The target was an S-protein homolog from Vitis.

Target sequence: MGGKSNPSMTNKVLLISFVMTLSHIPMLFANSLQGYKEQGGLIEWINPKRTVRIINEMGGRESIKVHCSSIDDDLGIHVLWPGQYFEWSFRIAMVDIIFFPTRFDCKFEWRQFRSEVRVVFNSVDIINRWACKFCPVKANRDGIYGLNVVKHWAKHTKA

Starting minibinder sequence: MRRRRRYRVEIILRLRRRNGRGELSGRVILARRDKNGNDIRWNLGEYDAEQLEAIRRDVSDDVDADEFARYLRERLQ

Computed backbone of the complex, before any changes:
């Protein structure tokens, strides 16, 4: 009874996400002509859209108040309940990489007066060749975690 | 200033098979684009078909984020 959804709409969204994740830079060689014809595939390859995601992984019922910003952007305060996340996507201003890097800081506040600040993105890391395209950060009772260069979760210590 | 937090409600449906049955669920996302071109998405979690039908019935496509988050916490959980 409840299985009669519109699978075309669900499949289109999942397919778009799936195709975007399968279009790694190594795989773009096989699909370069197609991406080149449809949209600015070369521009996306050189300056891809990057995403930072903040995830509440506390378990239980504890919310986390997260306020992320950069020198130019105030993304607002988001109160995340367990399993919720928010994310934002952006491209880097290429003229600014060396002198005015794109940097996002997030302040994390737990209900019981814990407050921690972390640098969740800094475009200077692109120069060092380990800046992320997808940059998840999760917070749980043990602390704040991000992905390291080998894509394993590690304690996030940059404040 | 608070009125600038209007979000579009997006629901990404997923059909899962379990024991030959299809079970419908969906991820509820609030999305907006800020003045600097950042695409912001707030994933409010997954909901079953009954909850999703209530959302579609009761909530418009364009919402205040605090009001919608309160609705989800108070009326559906």
């Amino acid at each position: 009874m409840g299985g009669k959804s519109n699978p075309s709409m669900t499949n289109k969204v999942l397919l778009i996400s799936f195709v975007m994740t399968l279009s790694h830079i190594p795989m773009l060689f096989a699909n370069s002509l197609q991406g080149y014809k449809e949209q600015g595939g070369l521009i996306e390859w050189i300056n891809p859209k990057r995403t930072v995601r903040i995830i509440n992984e506390m378990g239980g019922r504890e919310s986390i108040k997260v306020h992320c910003s950069s020198i130019d952007d105030d993304l607002g305060i988001h109160v995340l309940w367990p399993g919720q996340y928010f994310e934002w996507s952006f491209r880097i201003a290429m003229v600014d990489i060396i002198f005015f890097p794109t940097r996002f800081d997030c302040k994390f506040e737990w209900r019981q007066f814990r407050s921690e600040v972390r640098v969740v993105f800094n475009s200077v890391d692109i120069i060092n060749r380990w800046a992320c395209k997808f940059c998840p950060v999760k917070a749980n009772r043990d602390g704040i975690y991000g992905l390291n260069v080998v894509k394993h979760w590690a304690k996030h210590t940059k404040a | 200033m608070r009125r600038r937090r209007r979000y579009r409600v997006e629901i990404i449906l997923r059909l899962r098979r379990r024991n030959g049955r299809g079970e419908l669920s969906g991820r509820v996302i609030l999305a907006r684009r800020d003045k600097n071109g950042n695409d912001i998405r707030w994933n409010l979690g997954e909901y079953d078909a009954e909850q999703l039908e209530a959302i579609r019935r009761d909530v418009s496509d364009d919402v205040d984020a605090d009001e919608f988050a309160r609705y989800l916490r108070e009326r559906l959980q």

All structures and binding effects described here were computed, not measured.

The first mutant changed the binder's arginine 27 to glutamate and asparagine 43 to tyrosine, and was predicted to strengthen binding greatly. Position 27 lost a glancing contact with target Tyr85. Tyr43 gave up asparagine's side-chain hydrogen bond to Tyr85 but kept the backbone pairing and packing. An aromatic ring may suit that neighbor better, although the mutations were not tested separately. This mutant became the running best.

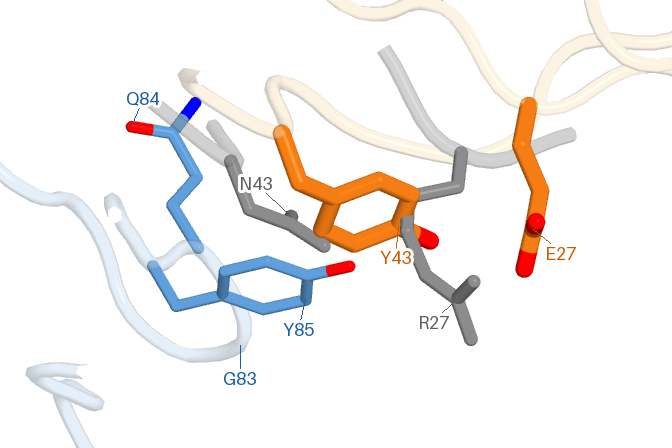
Asparagine 43 to tyrosine and arginine 27 to glutamate, with old side chains gray, new ones orange, and target Gly83, Gln84 and Tyr85 blue. Here and below, any dashes link polar atoms that lie close in one sampled model; a bond that most other predictions lack is treated as absent in the text.

Changing aspartate 39 to glutamate and tryptophan 42 to leucine was computed to be favorable. Glu39 preserved the salt bridge to target Lys49 and the backbone bond to target Ser89. Trp42 had rested against target His78, Leu80 and Phe86, whereas Leu42 retained only Phe86. The binder shifted and its Ile40 also reached Phe86, perhaps because the smaller leucine let the strand settle differently. Both mutations were carried forward.

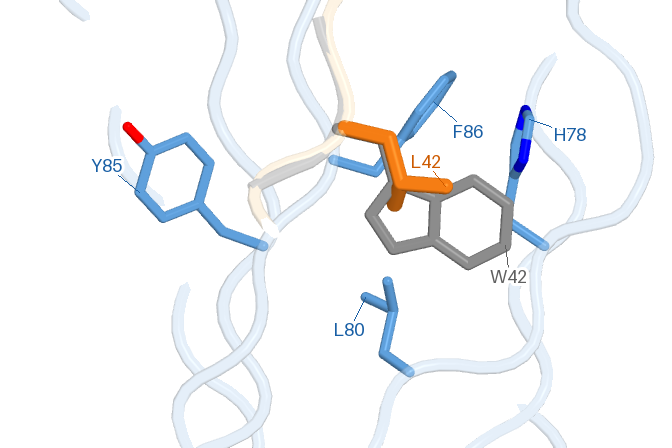
Tryptophan 42 to leucine, overlaid in the new pose near target His78, Leu80 and Phe86.

Glutamate 39 to tyrosine with leucine 42 to serine came out far behind the running best in the prediction. The salt bridge to target Lys49 disappeared, Ser42 only grazed target Phe86, and binder Ile40 slipped off that ring. Losing both a charge pair and hydrophobic cover probably explained the drop.

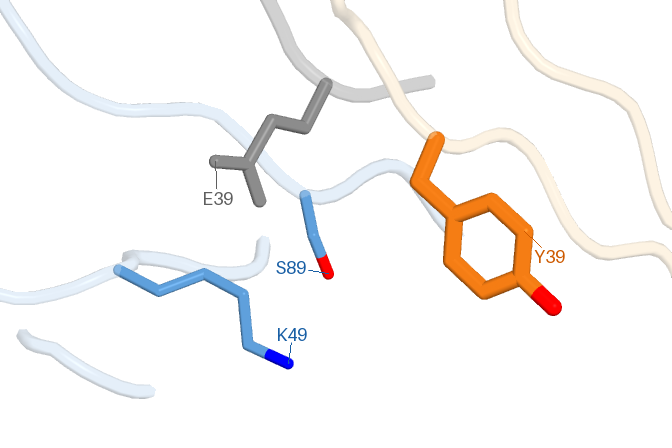
Glutamate 39 to tyrosine, beside target Lys49 and Ser89.

Mutating arginine 32 to isoleucine and arginine 73 to valine was expected to hurt binding severely. Arg32, on the binder's second strand, had brushed target Leu75, and Arg73, on its second helix, had lain against target Trp81. Shorter, branched side chains might not reach these partners, but the mutant could not be placed reliably, leaving the cause uncertain.

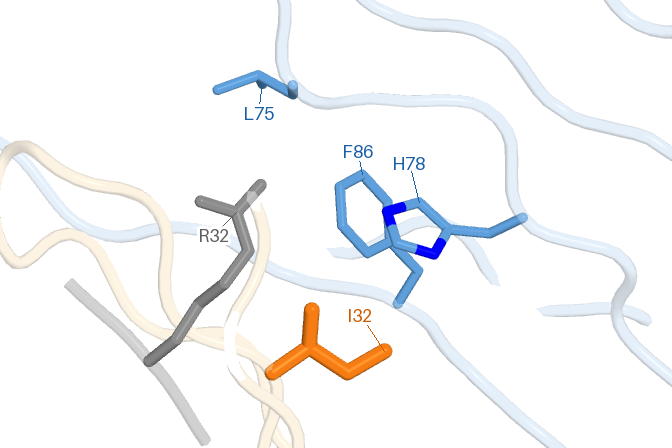
Arginine 32 to isoleucine, overlaid on the earlier pose near target Leu75, His78 and Phe86.

The next mutant, tyrosine 7 to phenylalanine plus tyrosine 43 to isoleucine, was computed to be highly unfavorable. Phe7 lacked the hydroxyl that had linked its loop to target His78. The binder adopted a different pose, with the backbone of Ile43 bonding to target Glu87 instead of Tyr85. One or both binder tyrosines may therefore have helped hold the strands in register.

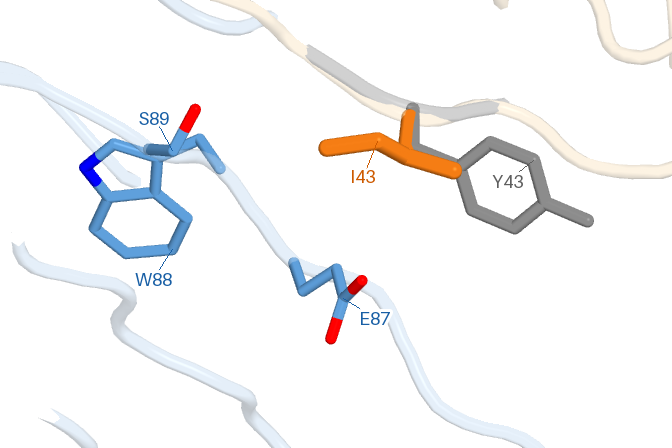
Tyrosine 43 to isoleucine, overlaid in the new pose near target Glu87, Trp88 and Ser89.

Reverting glutamate 39 to aspartate and tyrosine 43 to asparagine was predicted to weaken binding. The pose shifted, yet Asp39 still paired with target Lys49, and Asn43 regained its side-chain hydrogen bond to target Tyr85. The contacts alone did not account for the loss.

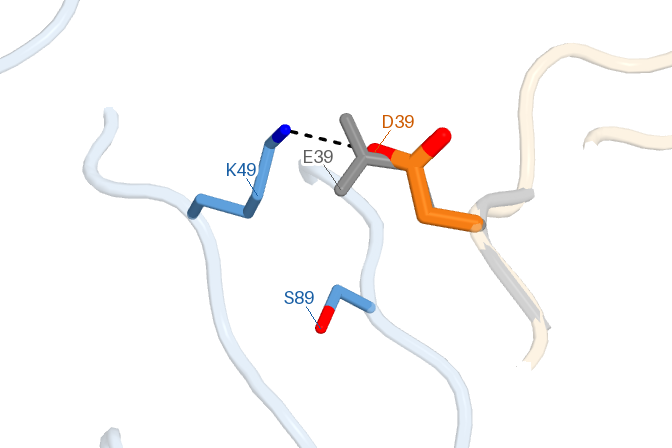
Glutamate 39 to aspartate, beside target Lys49 and Ser89.

The mutant combining leucine 42 to phenylalanine and tyrosine 43 to aspartate came out far behind in the prediction. No dependable complex emerged. The original residues had packed against target Phe86 and Tyr85, respectively, so a poorly fitting ring at 42 or a small, charged side chain at 43 could have been responsible.

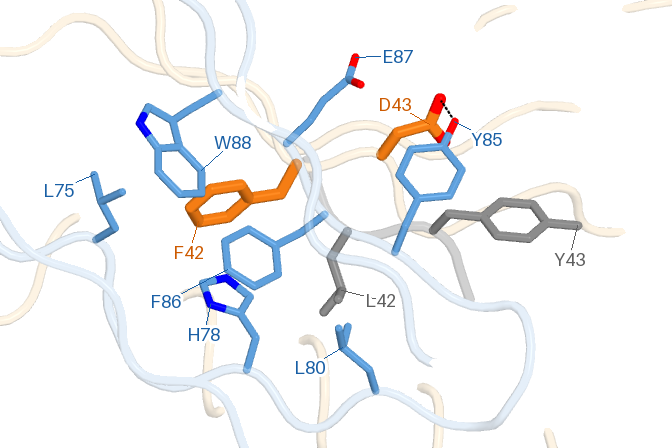
Leucine 42 to phenylalanine and tyrosine 43 to aspartate, near target His78, Tyr85 and Phe86.

Glutamate 39 to aspartate with arginine 56 to asparagine left predicted binding about the same. The salt bridge to target Lys49 survived, while position 56 in the binder's first helix lost contact with target Leu14. Unless these mutations offset each other, either acid served at position 39, which pointed to the removal of Tyr43 as the liability in the earlier double reversion. The running best was unchanged.

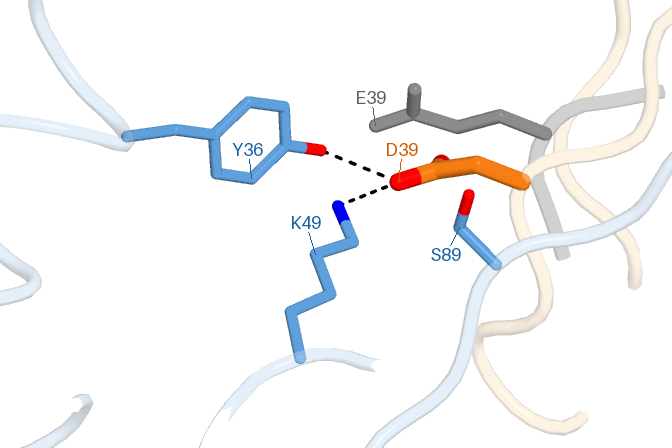
Glutamate 39 to aspartate, with target Tyr36, Lys49 and Ser89.

Arginine 5 to aspartate with leucine 44 to glutamate was predicted to weaken binding sharply. Binder Arg5 had hydrogen-bonded to the backbone of target Asp74, and the backbone of Leu44 to target Gln84. The mutant had no reliable placement, though repulsion between Asp5 and the target's acidic Asp72–Asp74 loop was one plausible cause.

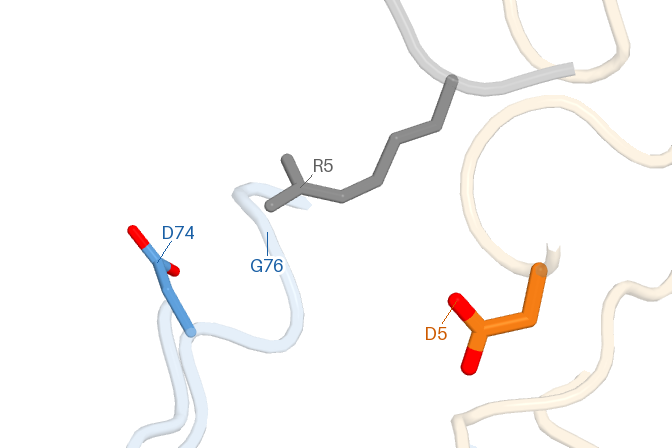
Arginine 5 to aspartate, overlaid on the earlier pose near target Asp74 and Gly76.

Changing glutamate 39 to asparagine and arginine 57 to threonine was expected to hurt. Asn39 kept the backbone bond to target Ser89 but could not form a salt bridge with target Lys49. Position 57 had no lasting target contact in either form, making the lost charge pair the likelier explanation.

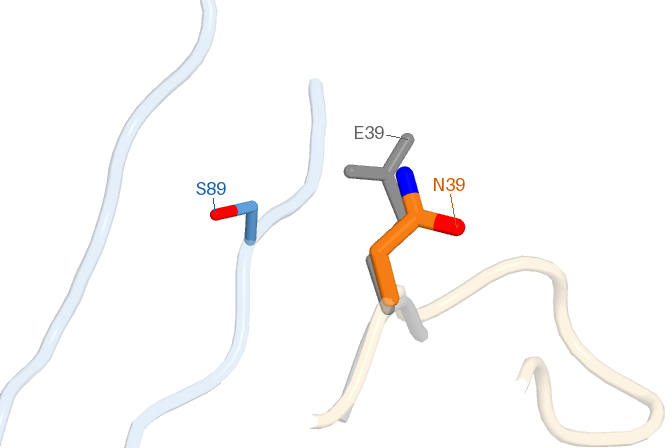
Glutamate 39 to asparagine, overlaid in the new pose beside target Ser89.

Mutating isoleucine 40 to methionine and leucine 44 to methionine made little difference to the prediction, and neither was retained. Met40 covered target Leu75 and Phe86 as isoleucine had, and Met44 kept the backbone bond to target Gln84. Both sites appeared to tolerate another hydrophobic side chain of similar size.

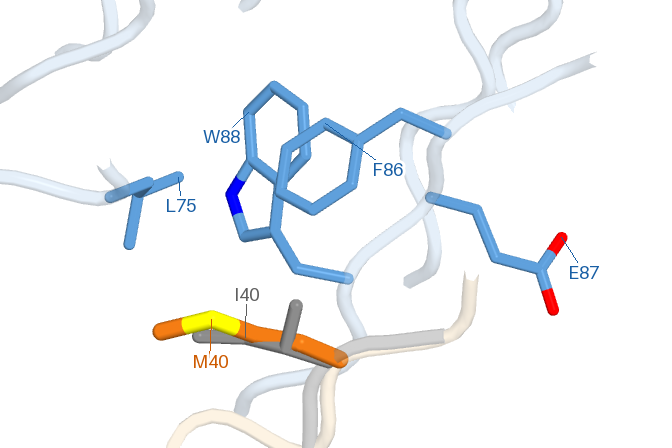
Isoleucine 40 to methionine, near target Leu75, Phe86 and Trp88.

Leucine 52 to isoleucine with arginine 57 to lysine came out level with the running best in the prediction. These conservative mutations lay in the first helix, without steady target contact before or after, and were not carried forward.

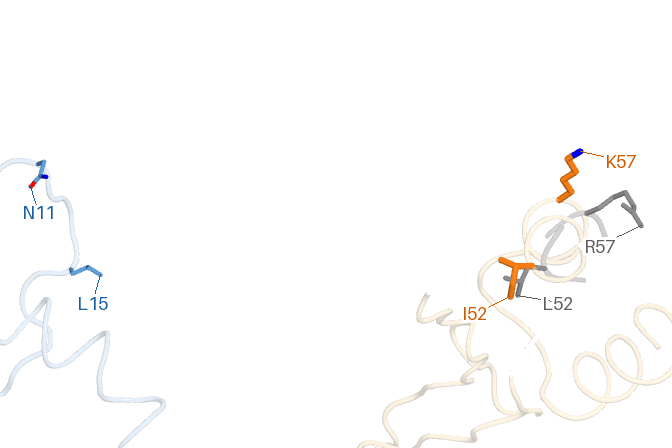
Leucine 52 to isoleucine and arginine 57 to lysine, with target Asn11 and Leu15.

Alanine 31 to glutamate with asparagine 38 to isoleucine was expected to help. Position 31 had no persistent target contact either way. Ile38 traded a hydrogen bond to target Asp73 for packing against target Asp73, Leu75, Trp88 and Phe104, suggesting that this largely hydrophobic patch preferred a nonpolar partner. As the pose shifted, binder Lys35 gained a hydrogen bond to the backbone of target Asp72, and binder Arg41 gained one to target Ser89. This mutant became the running best.

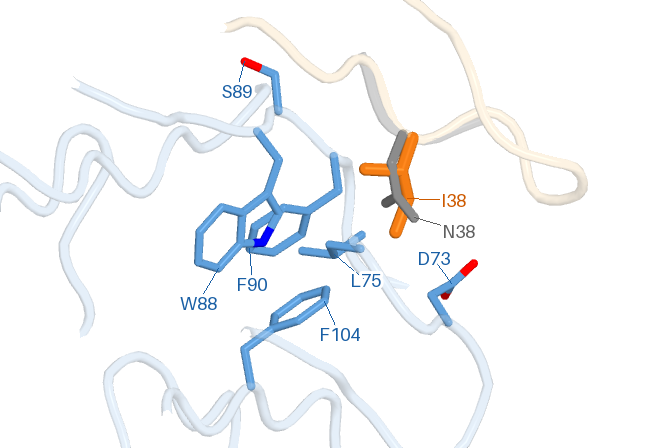
Asparagine 38 to isoleucine, among target Asp73, Leu75, Trp88 and Phe104.

Glutamate 39 to leucine with tyrosine 43 to arginine was computed to be unfavorable. Both positions kept their backbone pairing, and Arg43 still lay against target Tyr85. However, the salt bridge to target Lys49 was lost, as was the bond from binder Arg41 to target Ser89, again suggesting the value of an acid at 39.

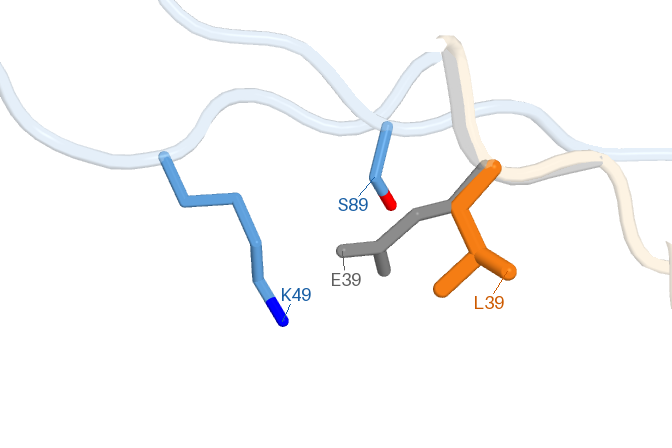
Glutamate 39 to leucine, beside target Lys49 and Ser89.

Changing glutamate 39 to tyrosine and arginine 41 to tyrosine was predicted to weaken binding. The strands stayed paired, but the salt bridges to target Lys49 and Glu87 were gone. The binder also moved, separating its Ile38 from target Leu75 and its Ile40 from target Phe86. Neutral rings apparently could not replace the complementary charges.

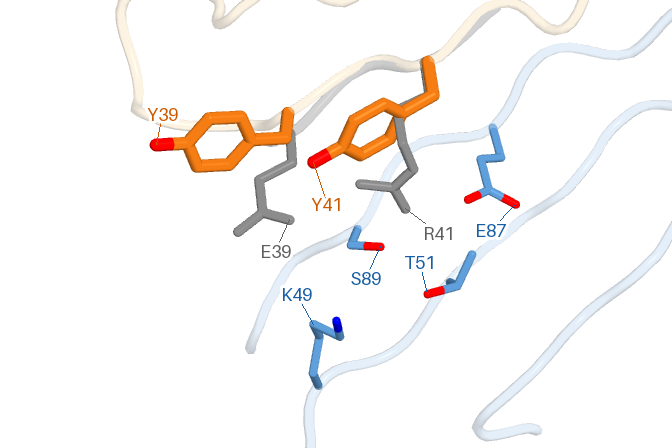
Arginine 41 to tyrosine and glutamate 39 to tyrosine, near target Lys49, Thr51, Glu87 and Ser89.

Tyrosine 7 to threonine with tyrosine 43 to tryptophan came out far behind in the prediction. Trp43 spread across target Gly83, Gln84 and Tyr85, but target His78 lost both its hydrogen bond with binder position 7 and its packing with binder Leu42. Releasing His78 may have been costly, although a poor tryptophan fit could not be excluded.

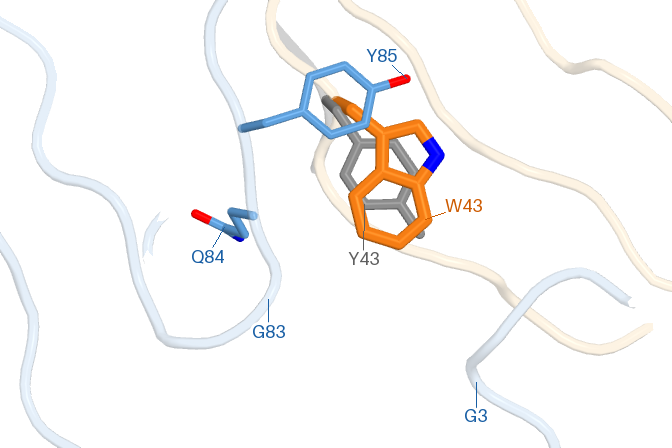
Tyrosine 43 to tryptophan, overlaid in the new pose near target Gly83, Gln84 and Tyr85.

The best design overall carried Glu27, Glu31, Ile38, Glu39, Leu42 and Tyr43, and was far ahead of the start in the prediction.

Final sequence: MRRRRRYRVEIILRLRRRNGRGELSGEVILERRDKNGIEIRLYLGEYDAEQLEAIRRDVSDDVDADEFARYLRERLQ

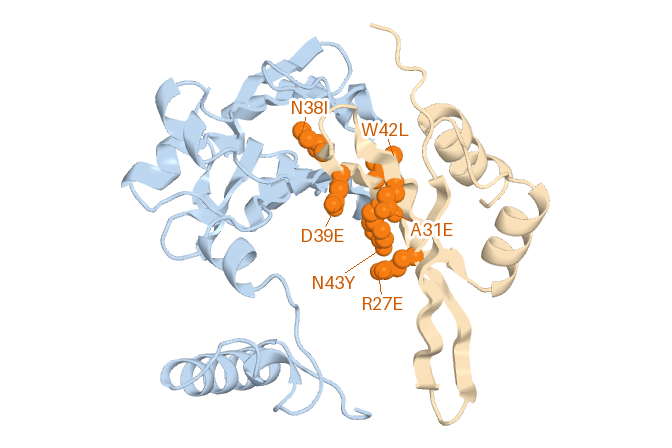
The final complex, with the target pale blue, the binder pale orange and side chains differing from the start as orange spheres.

The predictions favored a binder strand, positions 38–44, paired through its backbone with target Tyr85, Glu87 and Ser89. One face suited aliphatic side chains at 38, 40 and 42, covering target Leu75, Phe86, Trp88 and Phe104. The other suited an acid at 39 for target Lys49, arginine at 41 for target Glu87, and tyrosine at 43 for target Tyr85. Binder Arg5, Tyr7, Arg32 and Arg73 supplied flanking contacts that appeared worth preserving. The predictions disfavored neutral residues at 39, serine or phenylalanine at 42, acids at 5 and 44, and replacement of Tyr7 or Tyr43. Because the mutations came in pairs, each single-position preference remained an inference.